# Designing a minibinder against TsaA

The target is the tRNA-Thr(GGU) m(6)t(6)A37 methyltransferase TsaA from Actinomycetes.

Target sequence: MSHPPAPLGADAVVPLSPIGYVVTDYARPQETPPQATLAYGDQGHVVLYEPYAGGLDGIAEGWYAWLLTWLHDQTEEETAPLQVVPRGWEGSGRTTGVYATRTPNRHNRIGLSLVRVREVKGNVLHFDGVDLVNGTPVLDIKPYSPTSDTPPESD

Starting binder sequence: SEHEEKYKYYKGTFSQLEHEIDMKSESQLTARYFSRVLRVLRKLIRQTEDLIENYDGDDDLDDEEELLEEMEELYEEMKDRKKEAKRRERQ

The two are predicted to dock like this:
Amino acid sequence: MSHPPAPLGADAVVPLSPIGYVVTDYARPQETPPQATLAYGDQGHVVLYEPYAGGLDGIAEGWYAWLLTWLHDQTEEETAPLQVVPRGWEGSGRTTGVYATRTPNRHNRIGLSLVRVREVKGNVLHFDGVDLVNGTPVLDIKPYSPTSDTPPESD
Amino acid sequence: SEHEEKYKYYKGTFSQLEHEIDMKSESQLTARYFSRVLRVLRKLIRQTEDLIENYDGDDDLDDEEELLEEMEELYEEMKDRKKEAKRRERQ
């Protein structure tokens, strides 16, 4: 038998380290918009640590990019509930699973933001569409794929 | 303005689509891939047409019309390349 992949166990550690951090005008999580918006005037930038700076080569103005972040500065980090109450359901008795939401209070606290690239200078990617607290660690950057990141239309 | 933000979105998405196509190898440029490209372009073209038609300001729309022309040119090219890919895949 040539290599049945066993899934990692629940106690396994998947090591990650940041490639950089964001610089934004938002000091606290409650000051950020609910998601990254492409609204005019919301600007920030990603500063990559030197070993990763060459990874920005080829990224161009006007592109969209996913930032994968670690939402390290969450005031509710002490718990990560599997069932949550969306704001629109308060008082209804209804709950939903955390993975049906984008709440930052979640296991591993991975953030996902779609930003629009304004320019790349050296190790700095400047962007529009800020929903992140200043200093938020960046784990990865991927370009948005127009063919793959939009669900296909059924026909 | 809402008009300017929509223009930036459509232009950025189009530029990014062009880059994506350019990076593909011949084995990745399948008829199915071209079909997905055509669907993205069809939507961008309609959105850009609507952007031009709904504009109520005083500026000329040379940039928007040029973008639309570029999208339409790429659309026709992708149609031809899809037909070519279908022929190759039948062999």

Nothing here is measured: every structure and every outcome is a computed prediction.

## Helix 1 and the target's aromatic patch

Mutant 1. Do the binder mutations K to W at position 8 and E to M at position 20 make the association less stable?

Result: Yes, the predicted association becomes less stable. In the starting design, binder K8 lies against the like-charged target R116, and binder E20 hydrogen-bonds to target S145 and T147. Methionine cannot replace those bonds, which may explain the loss, but the mutant cannot be placed reliably on the target and neither mutation is tested alone. The starting design remains the incumbent, the best so far and the basis for the next mutant.

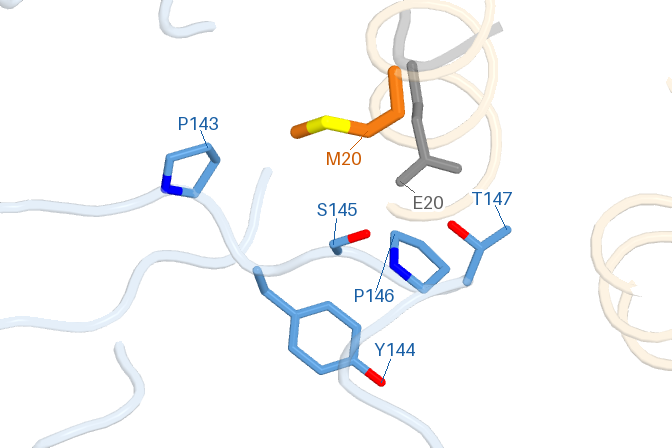
E to M at binder position 20, with the old side chain gray, the new one orange and target residues P143 to T147 blue. In every panel, a dashed line is a polar contact in that particular model; only those that persist from model to model count as bonds in the text.

Mutant 2. Do Y to K at position 9 and T to I at position 13 make this a better binder?

Result: Yes, they are predicted to. Binder K9 rests against target Y64, as the tyrosine did. Binder T13 only grazed target Y64 and P146, whereas I13 settles against both. A larger, nonpolar side chain plausibly suits these rings, although the credit cannot be divided between the mutations. Both carry forward in the new incumbent.

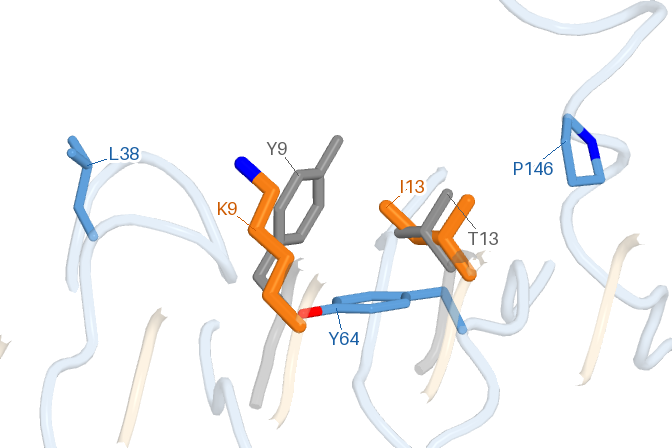
Y to K at position 9 and T to I at position 13, with target L38, Y64 and P146.

Mutant 3. Is I to Y at position 13 harmful or helpful to the complex?

Result: Harmful, in the prediction. Binder Y13 keeps the contacts with target Y64 and P146 and also reaches Y144, but binder Q16 stops packing against that same Y144. The bulky ring may gain its contact at its neighbor's expense. The incumbent keeps I13.

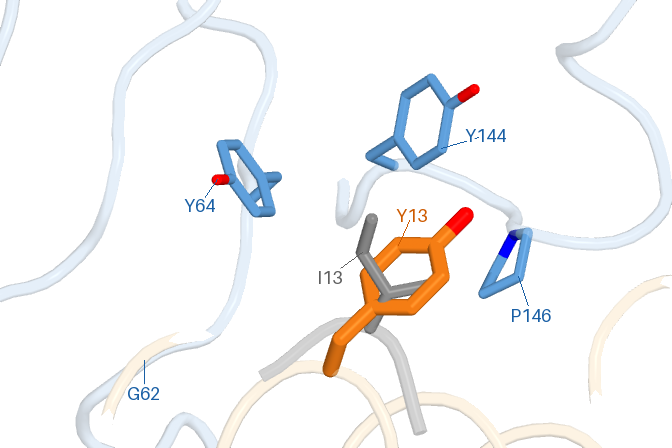
I to Y at position 13, with target G62, Y64, Y144 and P146.

Mutant 4. Which way does affinity move with Q to I at position 16 and V to L at position 40?

Result: Predicted affinity moves downward. Binder Q16 lies against target W63 and Y144 and hydrogen-bonds to the backbone of Y64 and Y144. Isoleucine touches target W63 and P146, but its side chain cannot form those bonds. On helix 2, binder L40 keeps valine's contact with target P146 and loses T147. Binder L17 also leaves target P146, and binder E20 shifts its packing from target T147 to S145. The missing bonds are a likely cause, though not an isolated one, and the incumbent stays.

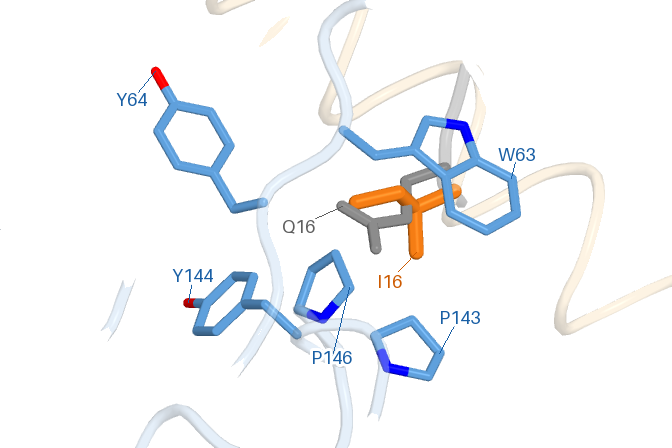
Q to I at position 16, with target W63, Y64, Y144 and P146.

Mutant 5. Good or bad for binding: Q to G at position 16 with E to K at position 20?

Result: Very bad for predicted binding, and no dependable arrangement of the complex emerges. Glycine has no side chain to reach the backbone of target Y64 and Y144, and lysine cannot accept hydrogen bonds from target S145 and T147. The mutant probably loses both polar anchors at once, and it is discarded.

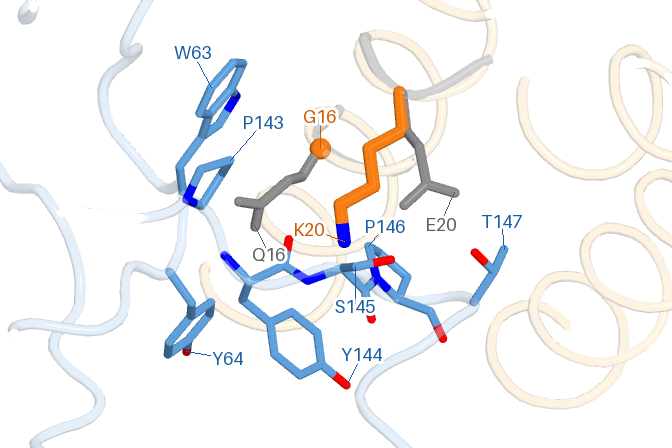
Q to G at position 16 and E to K at position 20, overlaid on the earlier design's pose, with target W63, Y64 and P143 to T147.

## Around target R116 and T147

Mutant 6. True or false: K to L at position 8 would cost the binder some of its binding.

Result: False; predicted binding is retained. Lysine and leucine alike only skim target R116, so removing the positive charge seems to offer little relief. A salt bridge appears between binder K43 and target E153 without a clear benefit. The incumbent keeps K8.

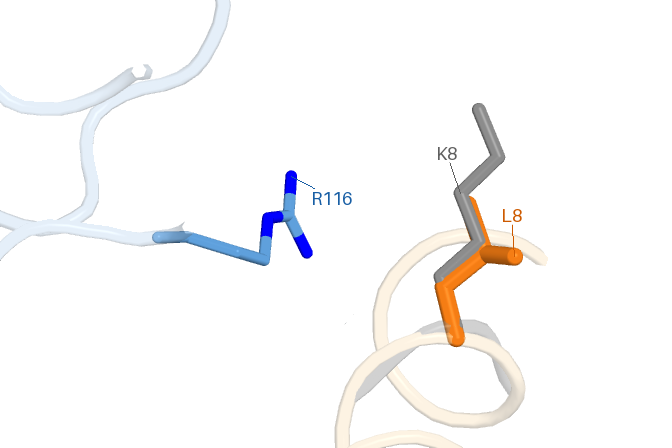
K to L at position 8, with target R116.

Mutant 7. Does R to Q at position 36 make the association less stable?

Result: No, computed stability is about the same. From helix 2, either side chain leans on target T147, which suggests that this contact does not need arginine's charge. The mutation is not carried forward.

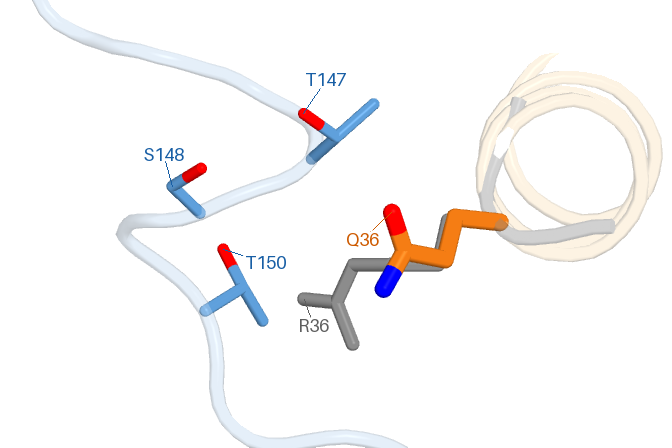
R to Q at position 36, with target T147, S148 and T150.

## Both helices along the target's Y144 to E153 stretch

Mutant 8. Do I to M at position 13 and E to N at position 20 make this a better binder?

Result: No, a far worse one by prediction, with no trustworthy placement on the target. Flexible methionine may fit target Y64 and P146 less snugly than isoleucine, while asparagine, shorter than glutamate and uncharged, may fail to hold target S145 and T147. Either or both could be responsible. The incumbent stands.

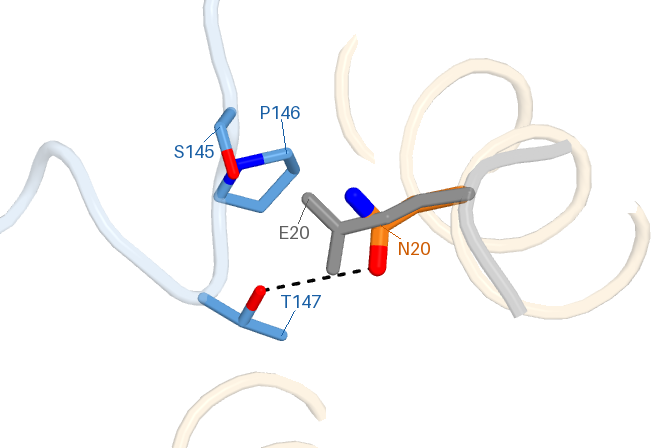
E to N at position 20, with target S145, P146 and T147.

Mutant 9. Are I to F at position 13 and H to F at position 19 harmful or helpful to the complex?

Result: Harmful to the modelled complex. Binder F19 lies against target W63, as histidine did. Binder F13 adds target Y144 to its contacts with Y64 and P146, while binder Q16 loses its packing there. This echoes tyrosine at position 13 and suggests that an aromatic ring crowds the site, though F19 may contribute. Neither mutation is kept.

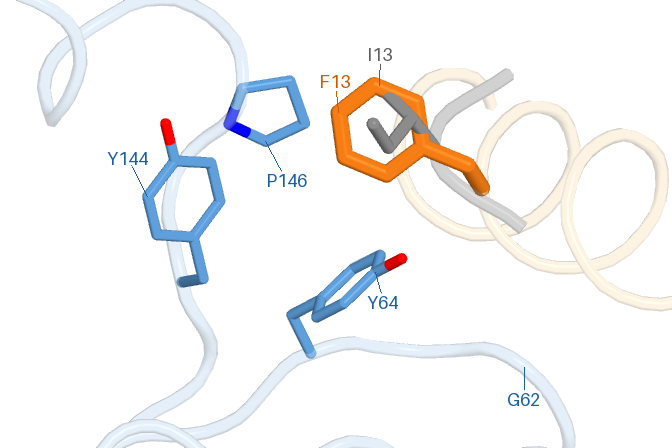
I to F at position 13, with target G62, Y64, Y144 and P146.

Mutant 10. Which way does affinity move with Y to R at position 33 and R to N at position 39?

Result: Nowhere; predicted affinity stays about level. Binder Y33 rested on target T147, which R33 only brushes, and binder N39 gives up arginine's faint contact with target E153. Meanwhile binder Q16 gains packing against target Y64, and binder E20 shifts its packing from target T147 to S145. These helix 2 positions appear tolerant. The incumbent is unchanged.

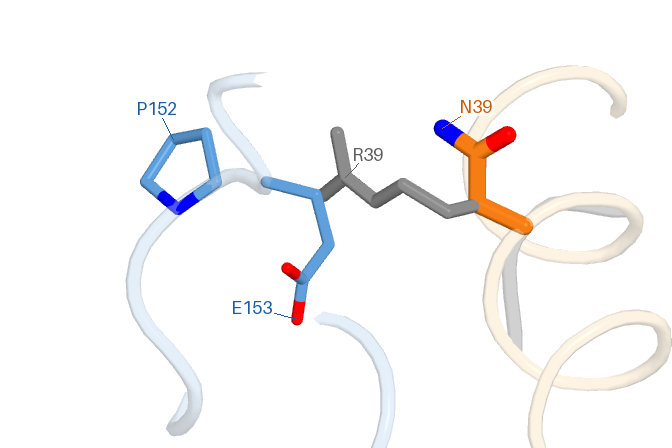
R to N at position 39, with target P152 and E153.

Mutant 11. Good or bad for binding: Q to N at position 16?

Result: Good for predicted binding. Binder N16 preserves the hydrogen bonds to the backbone of target Y64 and Y144, still touches W63 and Y144, and now meets P146 too. The same amide on a shorter side chain may let the helix sit more snugly. Elsewhere, binder K8 comes against target R116, and binder K43 forms a salt bridge with target E153. This mutant becomes the incumbent.

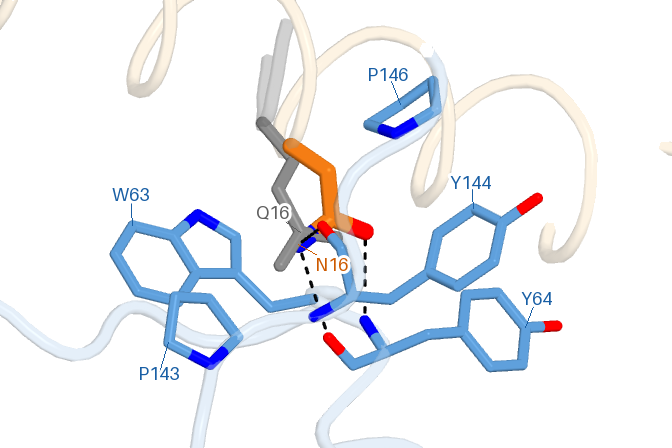
Q to N at position 16, with target W63, Y64, Y144 and P146.

## The charged side chains of helix 1

Mutant 12. True or false: E to W at position 5 with K to N at position 9 would cost the binder some of its binding.

Result: True, much predicted binding is lost. Binder E5 forms a salt bridge with target R116, which W5 trades for contact with target L38 and Y40. Binder N9 hydrogen-bonds to target Y64 where lysine lay against it. The new contacts apparently do not repay the old ones. The salt bridge may be the main loss, but the paired mutations leave that open. The incumbent keeps E5 and K9.

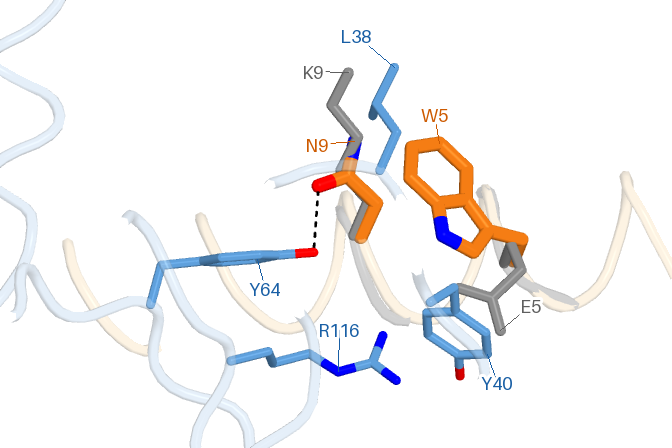
E to W at position 5 and K to N at position 9, with target L38, Y40, Y64 and R116.

Mutant 13. Do K to Q at position 8 and E to Q at position 20 make the association less stable?

Result: Yes, the predicted association is far less stable. Binder Q8 removes a like charge beside target R116 and hardly reaches it, yet the salt bridge from binder E5 to R116 also disappears. Binder Q20 retains glutamate's hydrogen bonds to target S145 and T147. A neutral amide may make weaker bonds than a carboxylate, or the lost bridge may matter; the contacts do not settle which. The incumbent stays.

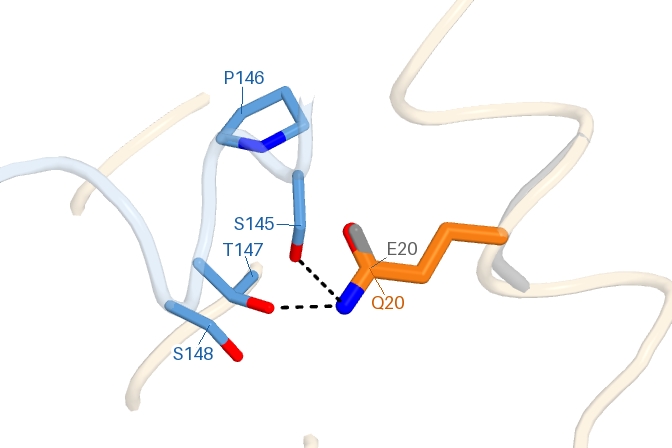
E to Q at position 20, with target S145 to S148.

## Beside target W63

Mutant 14. Does N to V at position 16 make this a better binder?

Result: No, it is predicted to be a far worse one. Valine still touches target W63 and P146, but loses the packing against Y144 and the hydrogen bonds to the backbone of Y64 and Y144. As a single mutation, this is good evidence that nonpolar contact cannot substitute for the amide here. The incumbent keeps N16.

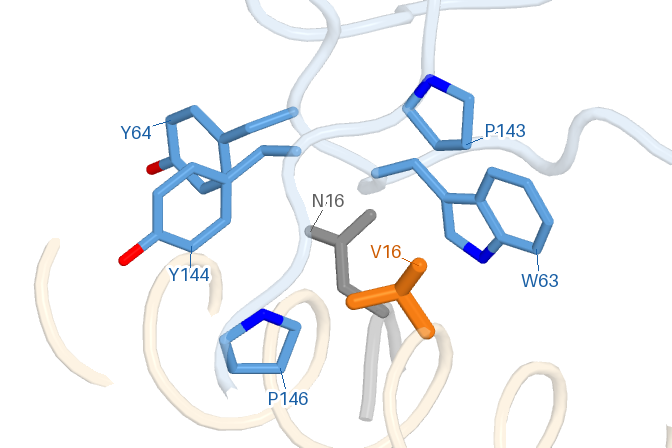
N to V at position 16, with target W63, Y64, Y144 and P146.

Mutant 15. Is S to I at position 15 harmful or helpful to the complex?

Result: Helpful, by a large predicted margin. Binder S15 hydrogen-bonds to target W63, whereas I15 lies against it. Covering the broad indole ring with a nonpolar side chain is probably worth more than a hydrogen bond that water could also supply. The gain comes even though binder K9 loses its packing against target Y64. I15 is carried into the new incumbent.

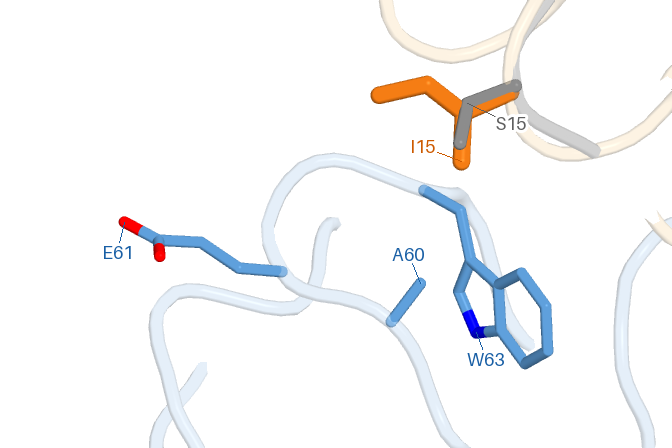
S to I at position 15, with target A60, E61 and W63.

Mutant 16. Which way does affinity move with N to V at position 16 and R to Y at position 36?

Result: Computed affinity moves sharply downward. Binder V16 again keeps target W63 and P146 while forfeiting the backbone bonds to Y64 and Y144. Binder Y36 touches target T147 as arginine did, and a new contact between binder I15 and target G62 does not rescue the mutant. Valine is the likely cause, given its effect alone. Neither mutation is kept.

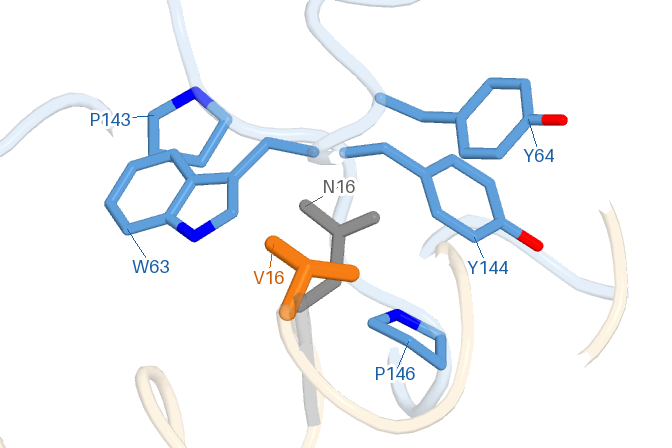
N to V at position 16, with target W63, Y64, P143, Y144 and P146.

## Helix 1 at target S145 and R116

Mutant 17. Good or bad for binding: E to L at position 20?

Result: Very bad for predicted binding. Leucine touches target S145, but loses the hydrogen bonds to S145 and T147 along with the packing against T147. The loss spreads: binder L17 leaves target P146, and binder Y33 and V40 leave target T147. Glutamate thus appears to hold this target loop where both helices can meet it. The incumbent keeps E20.

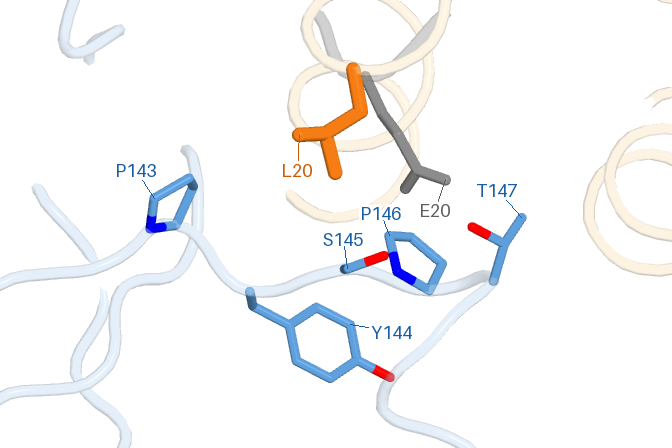
E to L at position 20, with target P143 to T147.

Mutant 18. True or false: K to L at position 8 would cost the present incumbent some of its binding.

Result: False; predicted binding is about the same. Binder K8 now sits against the like-charged target R116, and leucine keeps the contact without the charge. Any repulsion therefore seems minor, and the incumbent stays.

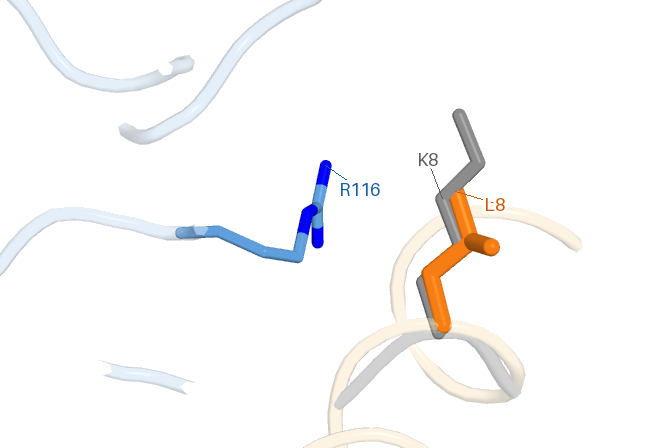
K to L at position 8, beside target R116.

## The whole interface

The best design overall is mutant 15, which has a confidently modelled interface and is predicted to bind far better than the start. It carries Y to K at position 9, T to I at position 13, S to I at position 15 and Q to N at position 16.

Final binder sequence: SEHEEKYKKYKGIFINLEHEIDMKSESQLTARYFSRVLRVLRKLIRQTEDLIENYDGDDDLDDEEELLEEMEELYEEMKDRKKEAKRRERQ

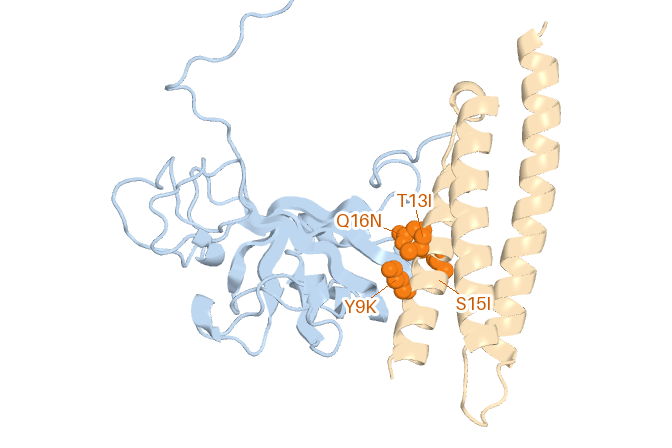
The final complex, with the target pale blue, the binder pale orange and side chains that differ from the start as orange spheres.

The predictions favor polar anchors on helix 1 with nonpolar side chains nearby. Binder position 16 calls for an amide that bonds to the backbone of target Y64 and Y144, with asparagine ahead of glutamine. Position 20 calls for glutamate facing target S145 and T147. Isoleucine is favored at position 15, against target W63, and at position 13, against target Y64, Y144 and P146, although I13 enters together with K9. Binder E5 is probably worth keeping for its salt bridge to target R116.

Binder L17, H19 and V40 add packing, and binder R39 and K43 form salt bridges with target D155 and E153, respectively, though none is shown to be essential. Positions 8, 33, 36 and 39 each tolerate a substitution with little predicted change.

The predictions argue against aromatic rings at position 13, removing the amide at position 16 and replacing E20. Nonpolar side chains are favored where they cover the target's rings without displacing the hydrogen bonds at positions 16 and 20.